Student: How can a nanobody cover an oily patch, spread over a helix and a strand, while also satisfying the polar groups around it? The target is the PB1 domain of rat Next to BRCA1 gene 1 protein.

Target sequence: QVTLNVTFKNETQSFLVSDPENTTWADVEAMVKVSFDLNTIQIKYLDEENEEISINSQGEYEEALKMANIKQGNQLQMQVHEG

Starting nanobody: QWQLVESGGGLVQAGGSLRLSCTASGFDFRKLLVGWYRQTAGNEREWVAFITAGGAPVYADSVKGRFTISRDNAKNTVYLQMNSLKPEDTAVYYCAAVDVATGEESWGQGTPVTVSS

Tutor: All structures and outcomes here are computed, with no experimental measurement behind them. Numbering is sequential along each chain, not an antibody scheme. Initially, binder Leu33, Tyr37, Trp47, Phe50 and Val58 cover target Phe15, Val17, Met31 and Val34, while the CDR2 backbone pairs with the target's strand edge.

Student: In the first trial, what comes of mutating binder threonine 52 to arginine and tyrosine 59 to threonine?

Tutor: In CDR2, Thr52 rests against target Asp27, and Tyr59 shares a backbone hydrogen bond with target Leu16. Predicted affinity falls sharply. No reliable pose emerges, and neither mutation can be blamed alone.

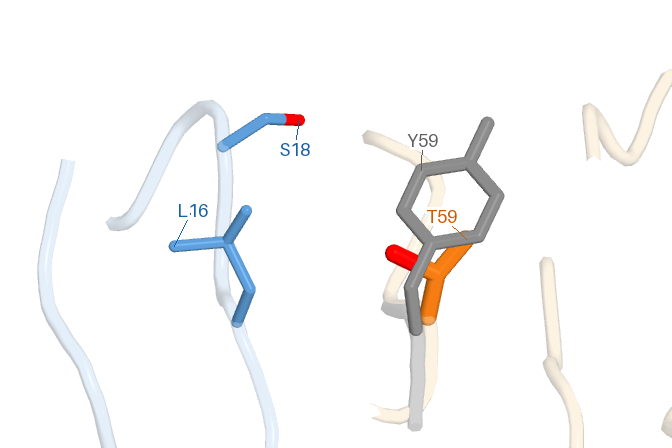
Tyrosine 59 to threonine near target Leu16 and Ser18, with the old side chain gray, the new one orange and target residues blue. These views use one predicted model apiece and draw its polar contacts as dashes; the description keeps to bonds found in a majority of the models.

Student: And leucine 33 to asparagine?

Tutor: Leu33, in CDR1, touches target Met31. The mutation is predicted to impair binding. Asn33 hydrogen-bonds to target Asp27, but binder Trp47 loses its bond to target Gln13. The new polar contact probably cannot repay the lost hydrophobic packing.

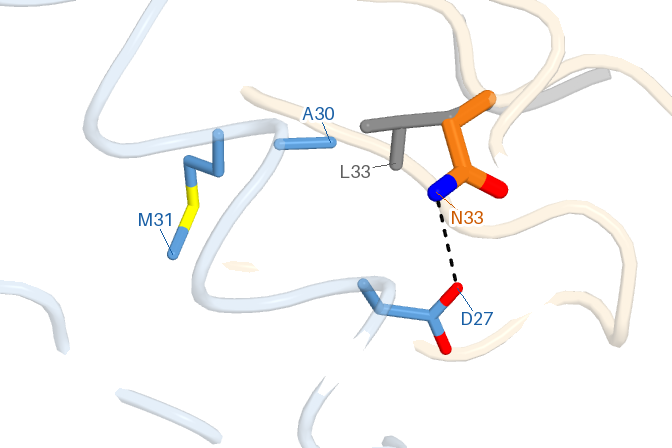
Leucine 33 to asparagine, with target Asp27, Ala30 and Met31.

Student: What about threonine 52 to isoleucine with glutamate 105 to phenylalanine?

Tutor: Thr52 meets target Asp27, while Glu105, in CDR3, only grazes target Val34. The pair underperforms badly in silico and yields no dependable pose. Both replacements of Thr52 remove a small hydroxyl side chain from polar surroundings, which may matter, but neither comes alone.

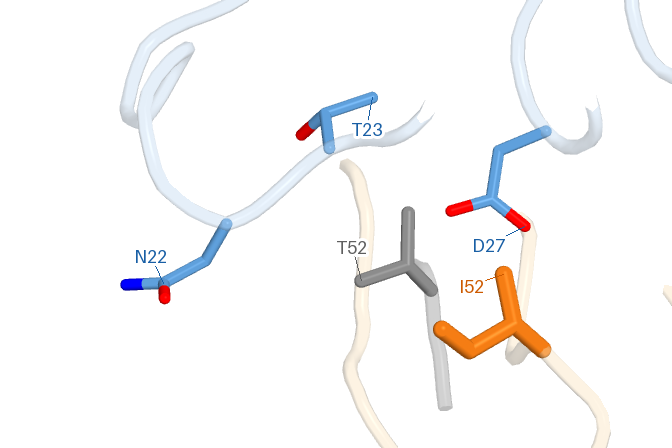
Threonine 52 to isoleucine, with target Asn22, Thr23 and Asp27.

Student: And glycine 54 to asparagine?

Tutor: Gly54, in CDR2, has no stable target contact. Predicted affinity rises, making this the running best. Asn54 brushes target Asn22, binder Thr52 hydrogen-bonds to that residue's backbone, and binder Trp107 meets target Val34. The benefit may come from a better-seated loop.

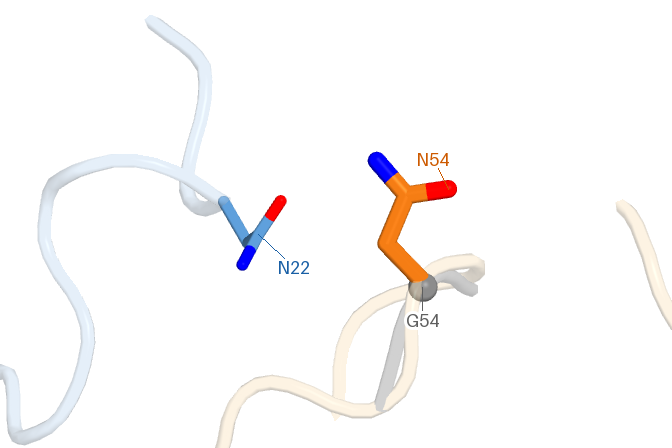
Glycine 54 to asparagine, with target Asn22.

Student: With Asn54 kept, how do phenylalanine 50 to tryptophan and valine 58 to phenylalanine fare?

Tutor: Both CDR2 residues touch target Met31, and Val58 also reaches target Phe15 and Val17. The variant is inferior by the score. Trp50 adds target Val34, and Phe58 trades target Phe15 for Thr23 and Val28, but binder Thr52 loses its new hydrogen bond. The larger rings may displace the loop.

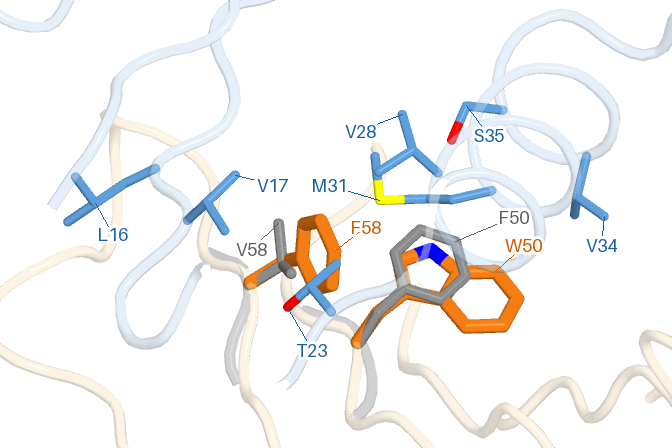
Valine 58 to phenylalanine and phenylalanine 50 to tryptophan, with target Val17, Thr23, Val28, Met31 and Val34.

Student: What about tyrosine 59 to asparagine with valine 98 to proline?

Tutor: Tyr59 bonds to the backbone of target Leu16, and Val98, in CDR3, skims target Ala30 and Val34. Together they are predicted to improve binding, and both mutations join the running best. Asn59 keeps the backbone bond and also nestles against Leu16. Pro98 and binder Phe50 contact target Val34, and binder Trp47 gains a hydrogen bond to target Ser35, although some other helix contacts go. This trial cannot apportion the credit.

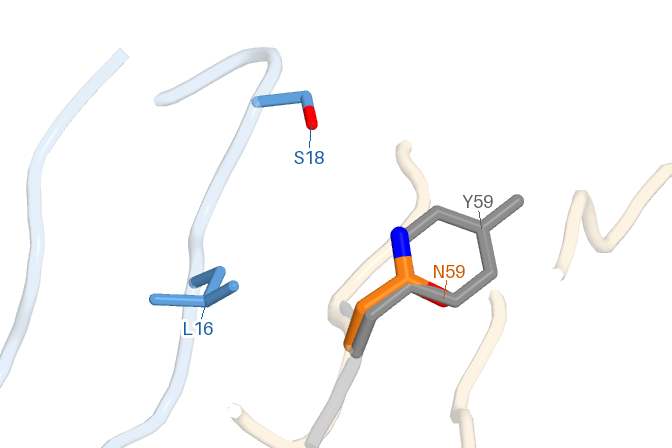
Tyrosine 59 to asparagine, with target Leu16 and Ser18.

Student: And reverting proline 98 to valine?

Tutor: Pro98 leans on target Val34. Predicted affinity is essentially unchanged, so proline stays. Contacts with target Ala26 and Ala30 return, while hydrogen bonds to target Ser18 and Ser35 go. This points to Asn59 as the main source of the previous gain.

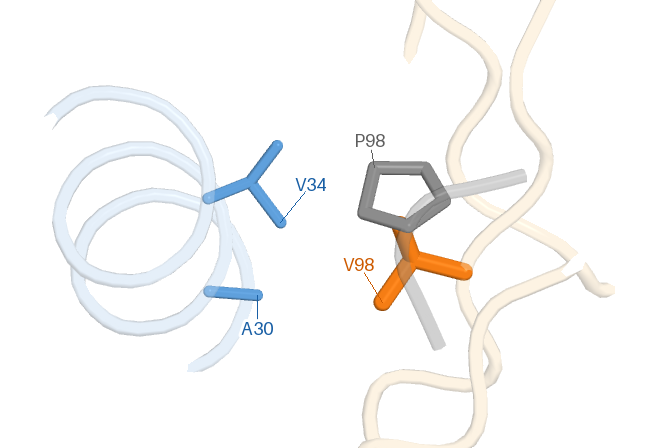
Proline 98 to valine, with target Ala30 and Val34.

Student: What does proline 57 to glycine do?

Tutor: Pro57, in CDR2, touches target Ser18, and their backbones hydrogen-bond. The mutation is predicted to be very damaging, with no trustworthy pose. Proline's ring plausibly holds this stretch in shape for pairing, whereas glycine loosens it.

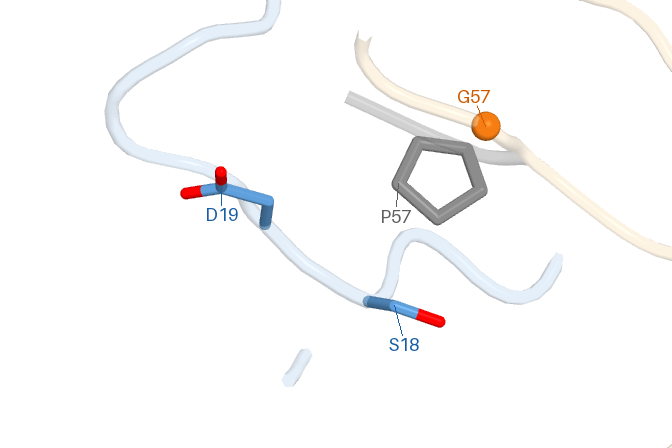
Proline 57 to glycine, with target Ser18 and Asp19.

Student: And phenylalanine 50 to tyrosine with valine 58 to tyrosine?

Tutor: Phe50 covers target Met31 and Val34, and Val58 covers target Phe15, Val17 and Met31. Predicted affinity falls steeply, and the binder's placement becomes uncertain. Extra bulk and buried hydroxyls probably suit this oily patch poorly.

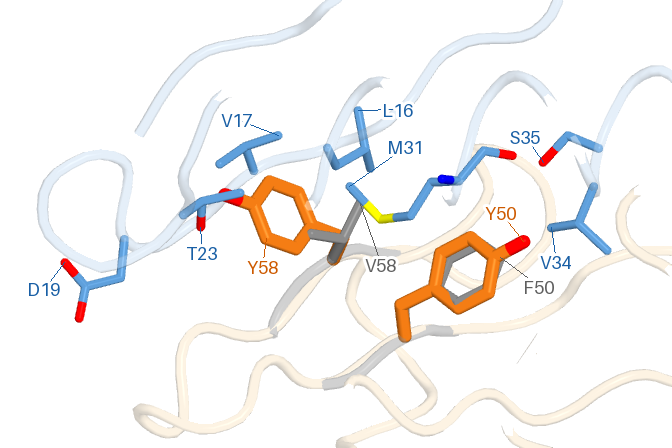
Valine 58 to tyrosine and phenylalanine 50 to tyrosine, laid onto the earlier design's pose, with target Val17, Met31 and Val34.

Student: What about valine 58 to methionine alone?

Tutor: Val58 sits among target Phe15, Val17 and Met31. Methionine is far inferior by the score. It exchanges target Phe15 for Thr23, and binder Trp47 loses its bond to target Ser35. Hydrophobicity seems insufficient here without valine's compact shape.

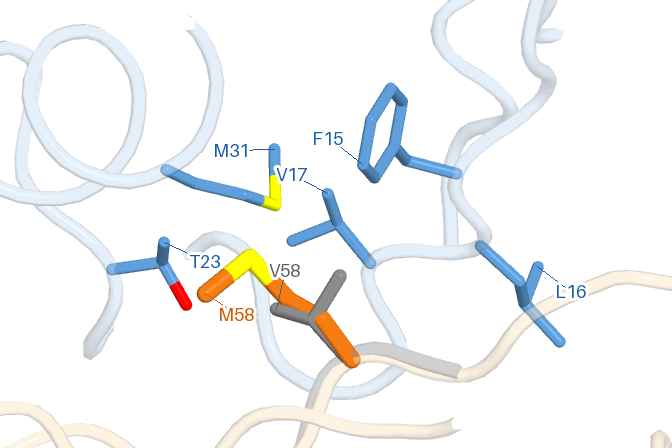
Valine 58 to methionine, with target Phe15, Val17, Thr23 and Met31.

Student: And asparagine 54 to glycine with asparagine 59 to tyrosine?

Tutor: Asn54 now rests on target Asn22, and Asn59 on target Leu16. The double reversion is predicted to impair binding severely. Both packing contacts vanish, although the backbone bond to Leu16 survives. That supports the asparagines' value without separating their contributions.

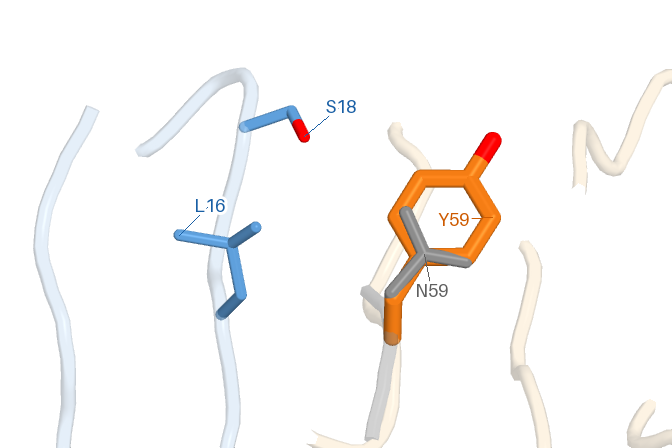
Asparagine 59 to tyrosine, with target Leu16 and Ser18.

Student: How does glutamate 104 to arginine fare?

Tutor: Glu104, in CDR3, makes no persistent target contact. The variant greatly underperforms in silico. Arg104 makes none either, so the contacts do not explain the result.

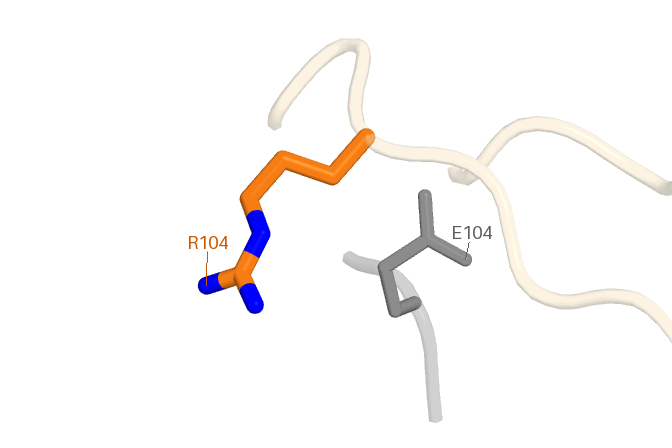
Glutamate 104 to arginine, with the old binder laid onto the new pose and no target residue close enough to draw.

Student: And phenylalanine 50 to methionine?

Tutor: Phe50 lies across target Met31 and Val34. Predicted affinity falls a long way, and no convincing pose remains. A flexible chain probably cannot replace the ring's broad, rigid face.

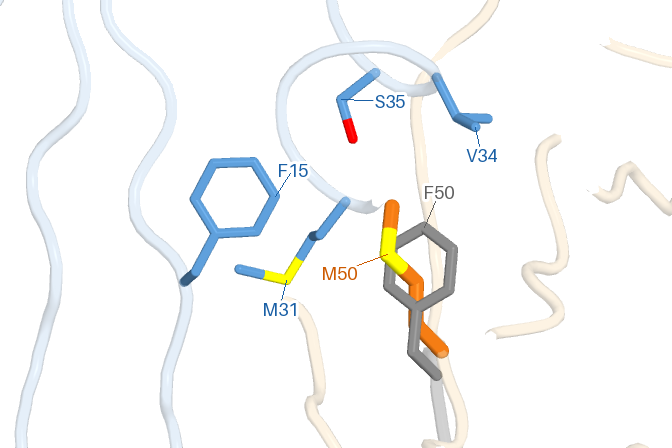
Phenylalanine 50 to methionine, with target Phe15, Met31, Val34 and Ser35.

Student: What about phenylalanine 50 to histidine?

Tutor: The same contacts with target Met31 and Val34 are involved. Histidine is predicted to be highly damaging, again without a reliable pose. Its ring is likely too small and polar for this surface.

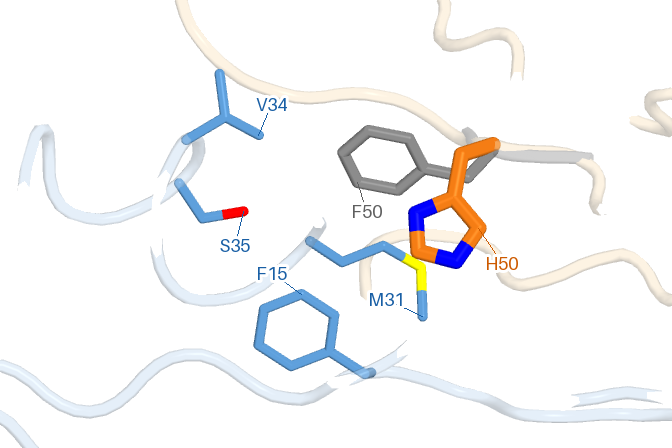
Phenylalanine 50 to histidine, laid onto the earlier design's pose, with target Phe15, Met31, Val34 and Ser35.

Student: And proline 57 to tyrosine with valine 58 to phenylalanine?

Tutor: Pro57 pairs with target Ser18, while Val58 meets target Phe15, Val17 and Met31. By the score, this variant is far inferior. Its pose is unresolved; lost rigidity, crowding or both could be responsible.

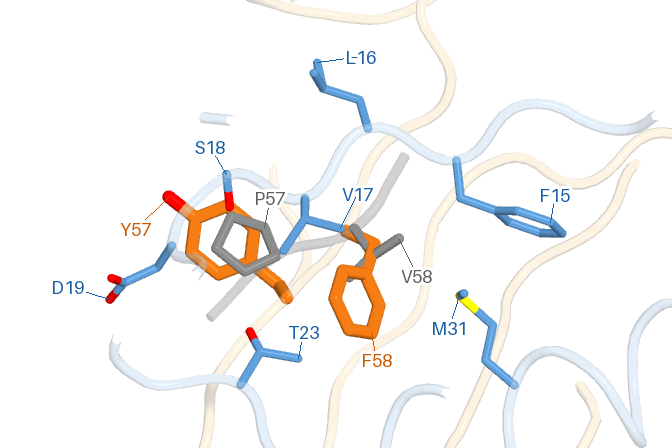
Valine 58 to phenylalanine and proline 57 to tyrosine, with target Phe15, Val17, Ser18 and Met31.

Student: What follows from phenylalanine 50 to tryptophan with asparagine 54 to tyrosine?

Tutor: Phe50 touches target Met31 and Val34, and Asn54 touches target Asn22. Predicted affinity falls markedly. The new residues keep those partners, and binder Glu105 reaches Val34, but binder Trp47 loses its bond to target Ser35. Either larger side chain might disturb the fit.

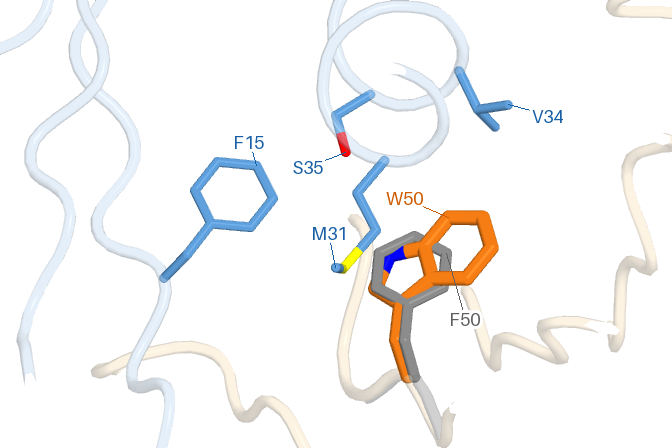
Phenylalanine 50 to tryptophan, with target Phe15, Met31, Val34 and Ser35.

Student: And phenylalanine 50 to threonine with proline 57 to glycine?

Tutor: Phe50 covers target Met31 and Val34, and Pro57 adjoins target Ser18. The pair is predicted to impair binding greatly, leaving no credible pose. Gly57 does that alone, so threonine's share is unknown.

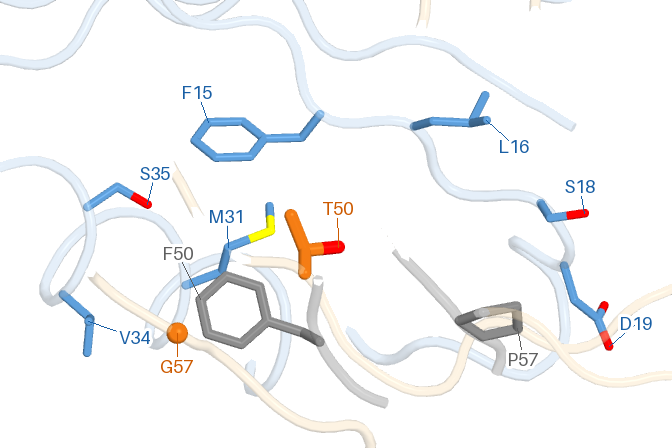
Phenylalanine 50 to threonine and proline 57 to glycine, with target Phe15, Ser18, Met31 and Val34.

Student: What about alanine 56 to glycine?

Tutor: Ala56, in CDR2, sits against target Asp19 and Asn22. Glycine outperforms it in silico and enters the running best. Gly56 only skims those residues and target Thr23. Binder Leu33 regains target Ala30, while Pro57 keeps its bond to target Ser18 but loses the packing. Removing a methyl group may let CDR2 settle beside this polar loop.

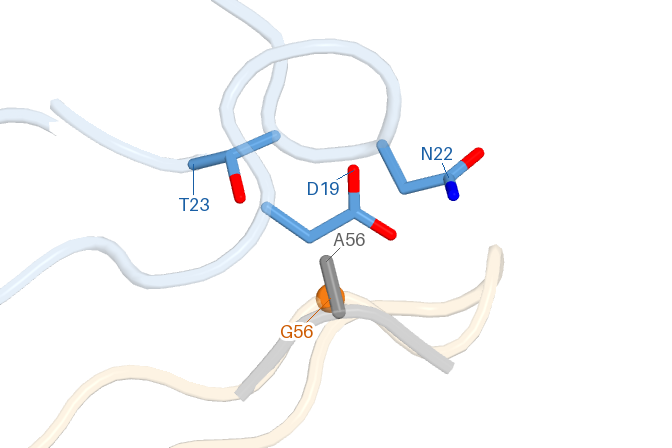
Alanine 56 to glycine, with target Asp19, Asn22 and Thr23.

Student: And glutamate 104 to arginine on this background?

Tutor: Glu104 still lacks a stable target partner. This time the mutation is predicted to be tolerated, with no clear gain, so glutamate stays. Arg104 finds no lasting contact either, and the contacts leave the difference between backgrounds unexplained.

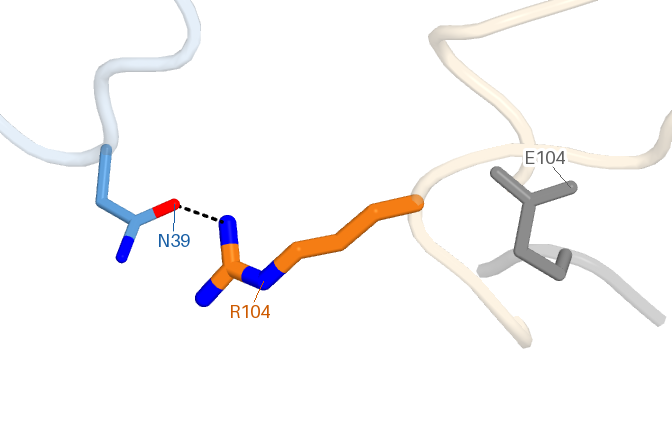
Glutamate 104 to arginine, with the old binder laid onto the new pose and target Asn39 drawn.

Student: Which design is best overall?

Tutor: It combines glycine 54 to asparagine, alanine 56 to glycine, tyrosine 59 to asparagine and valine 98 to proline. It is far superior to the start by the score, with a confidently predicted interface.

Final nanobody: QWQLVESGGGLVQAGGSLRLSCTASGFDFRKLLVGWYRQTAGNEREWVAFITANGGPVNADSVKGRFTISRDNAKNTVYLQMNSLKPEDTAVYYCAAPDVATGEESWGQGTPVTVSS

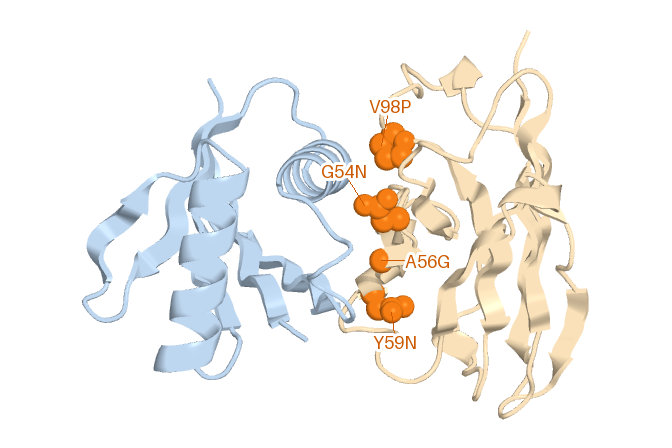
The final complex, with the target pale blue, the binder pale orange and side chains that differ from the start as orange spheres.

Student: So what does this target want from a binder?

Tutor: The predictions favor a closely fitted hydrophobic center: a phenyl ring at binder position 50 over target Met31 and Val34, compact valine at 58 against target Phe15, Val17 and Met31, and leucine at 33. Framework Tyr37 and Trp47 add contacts, though neither is varied.

Around that center, they favor proline at 57 and asparagine at 59, whose backbones pair with target Ser18 and Leu16. Beside the target's polar loop they favor asparagine at 54, glycine at 56 and, less certainly, threonine at 52. Position 98 accepts proline or valine. They argue against extra bulk at 58, polar or flexible replacements at 50, asparagine at 33 and glycine at 57.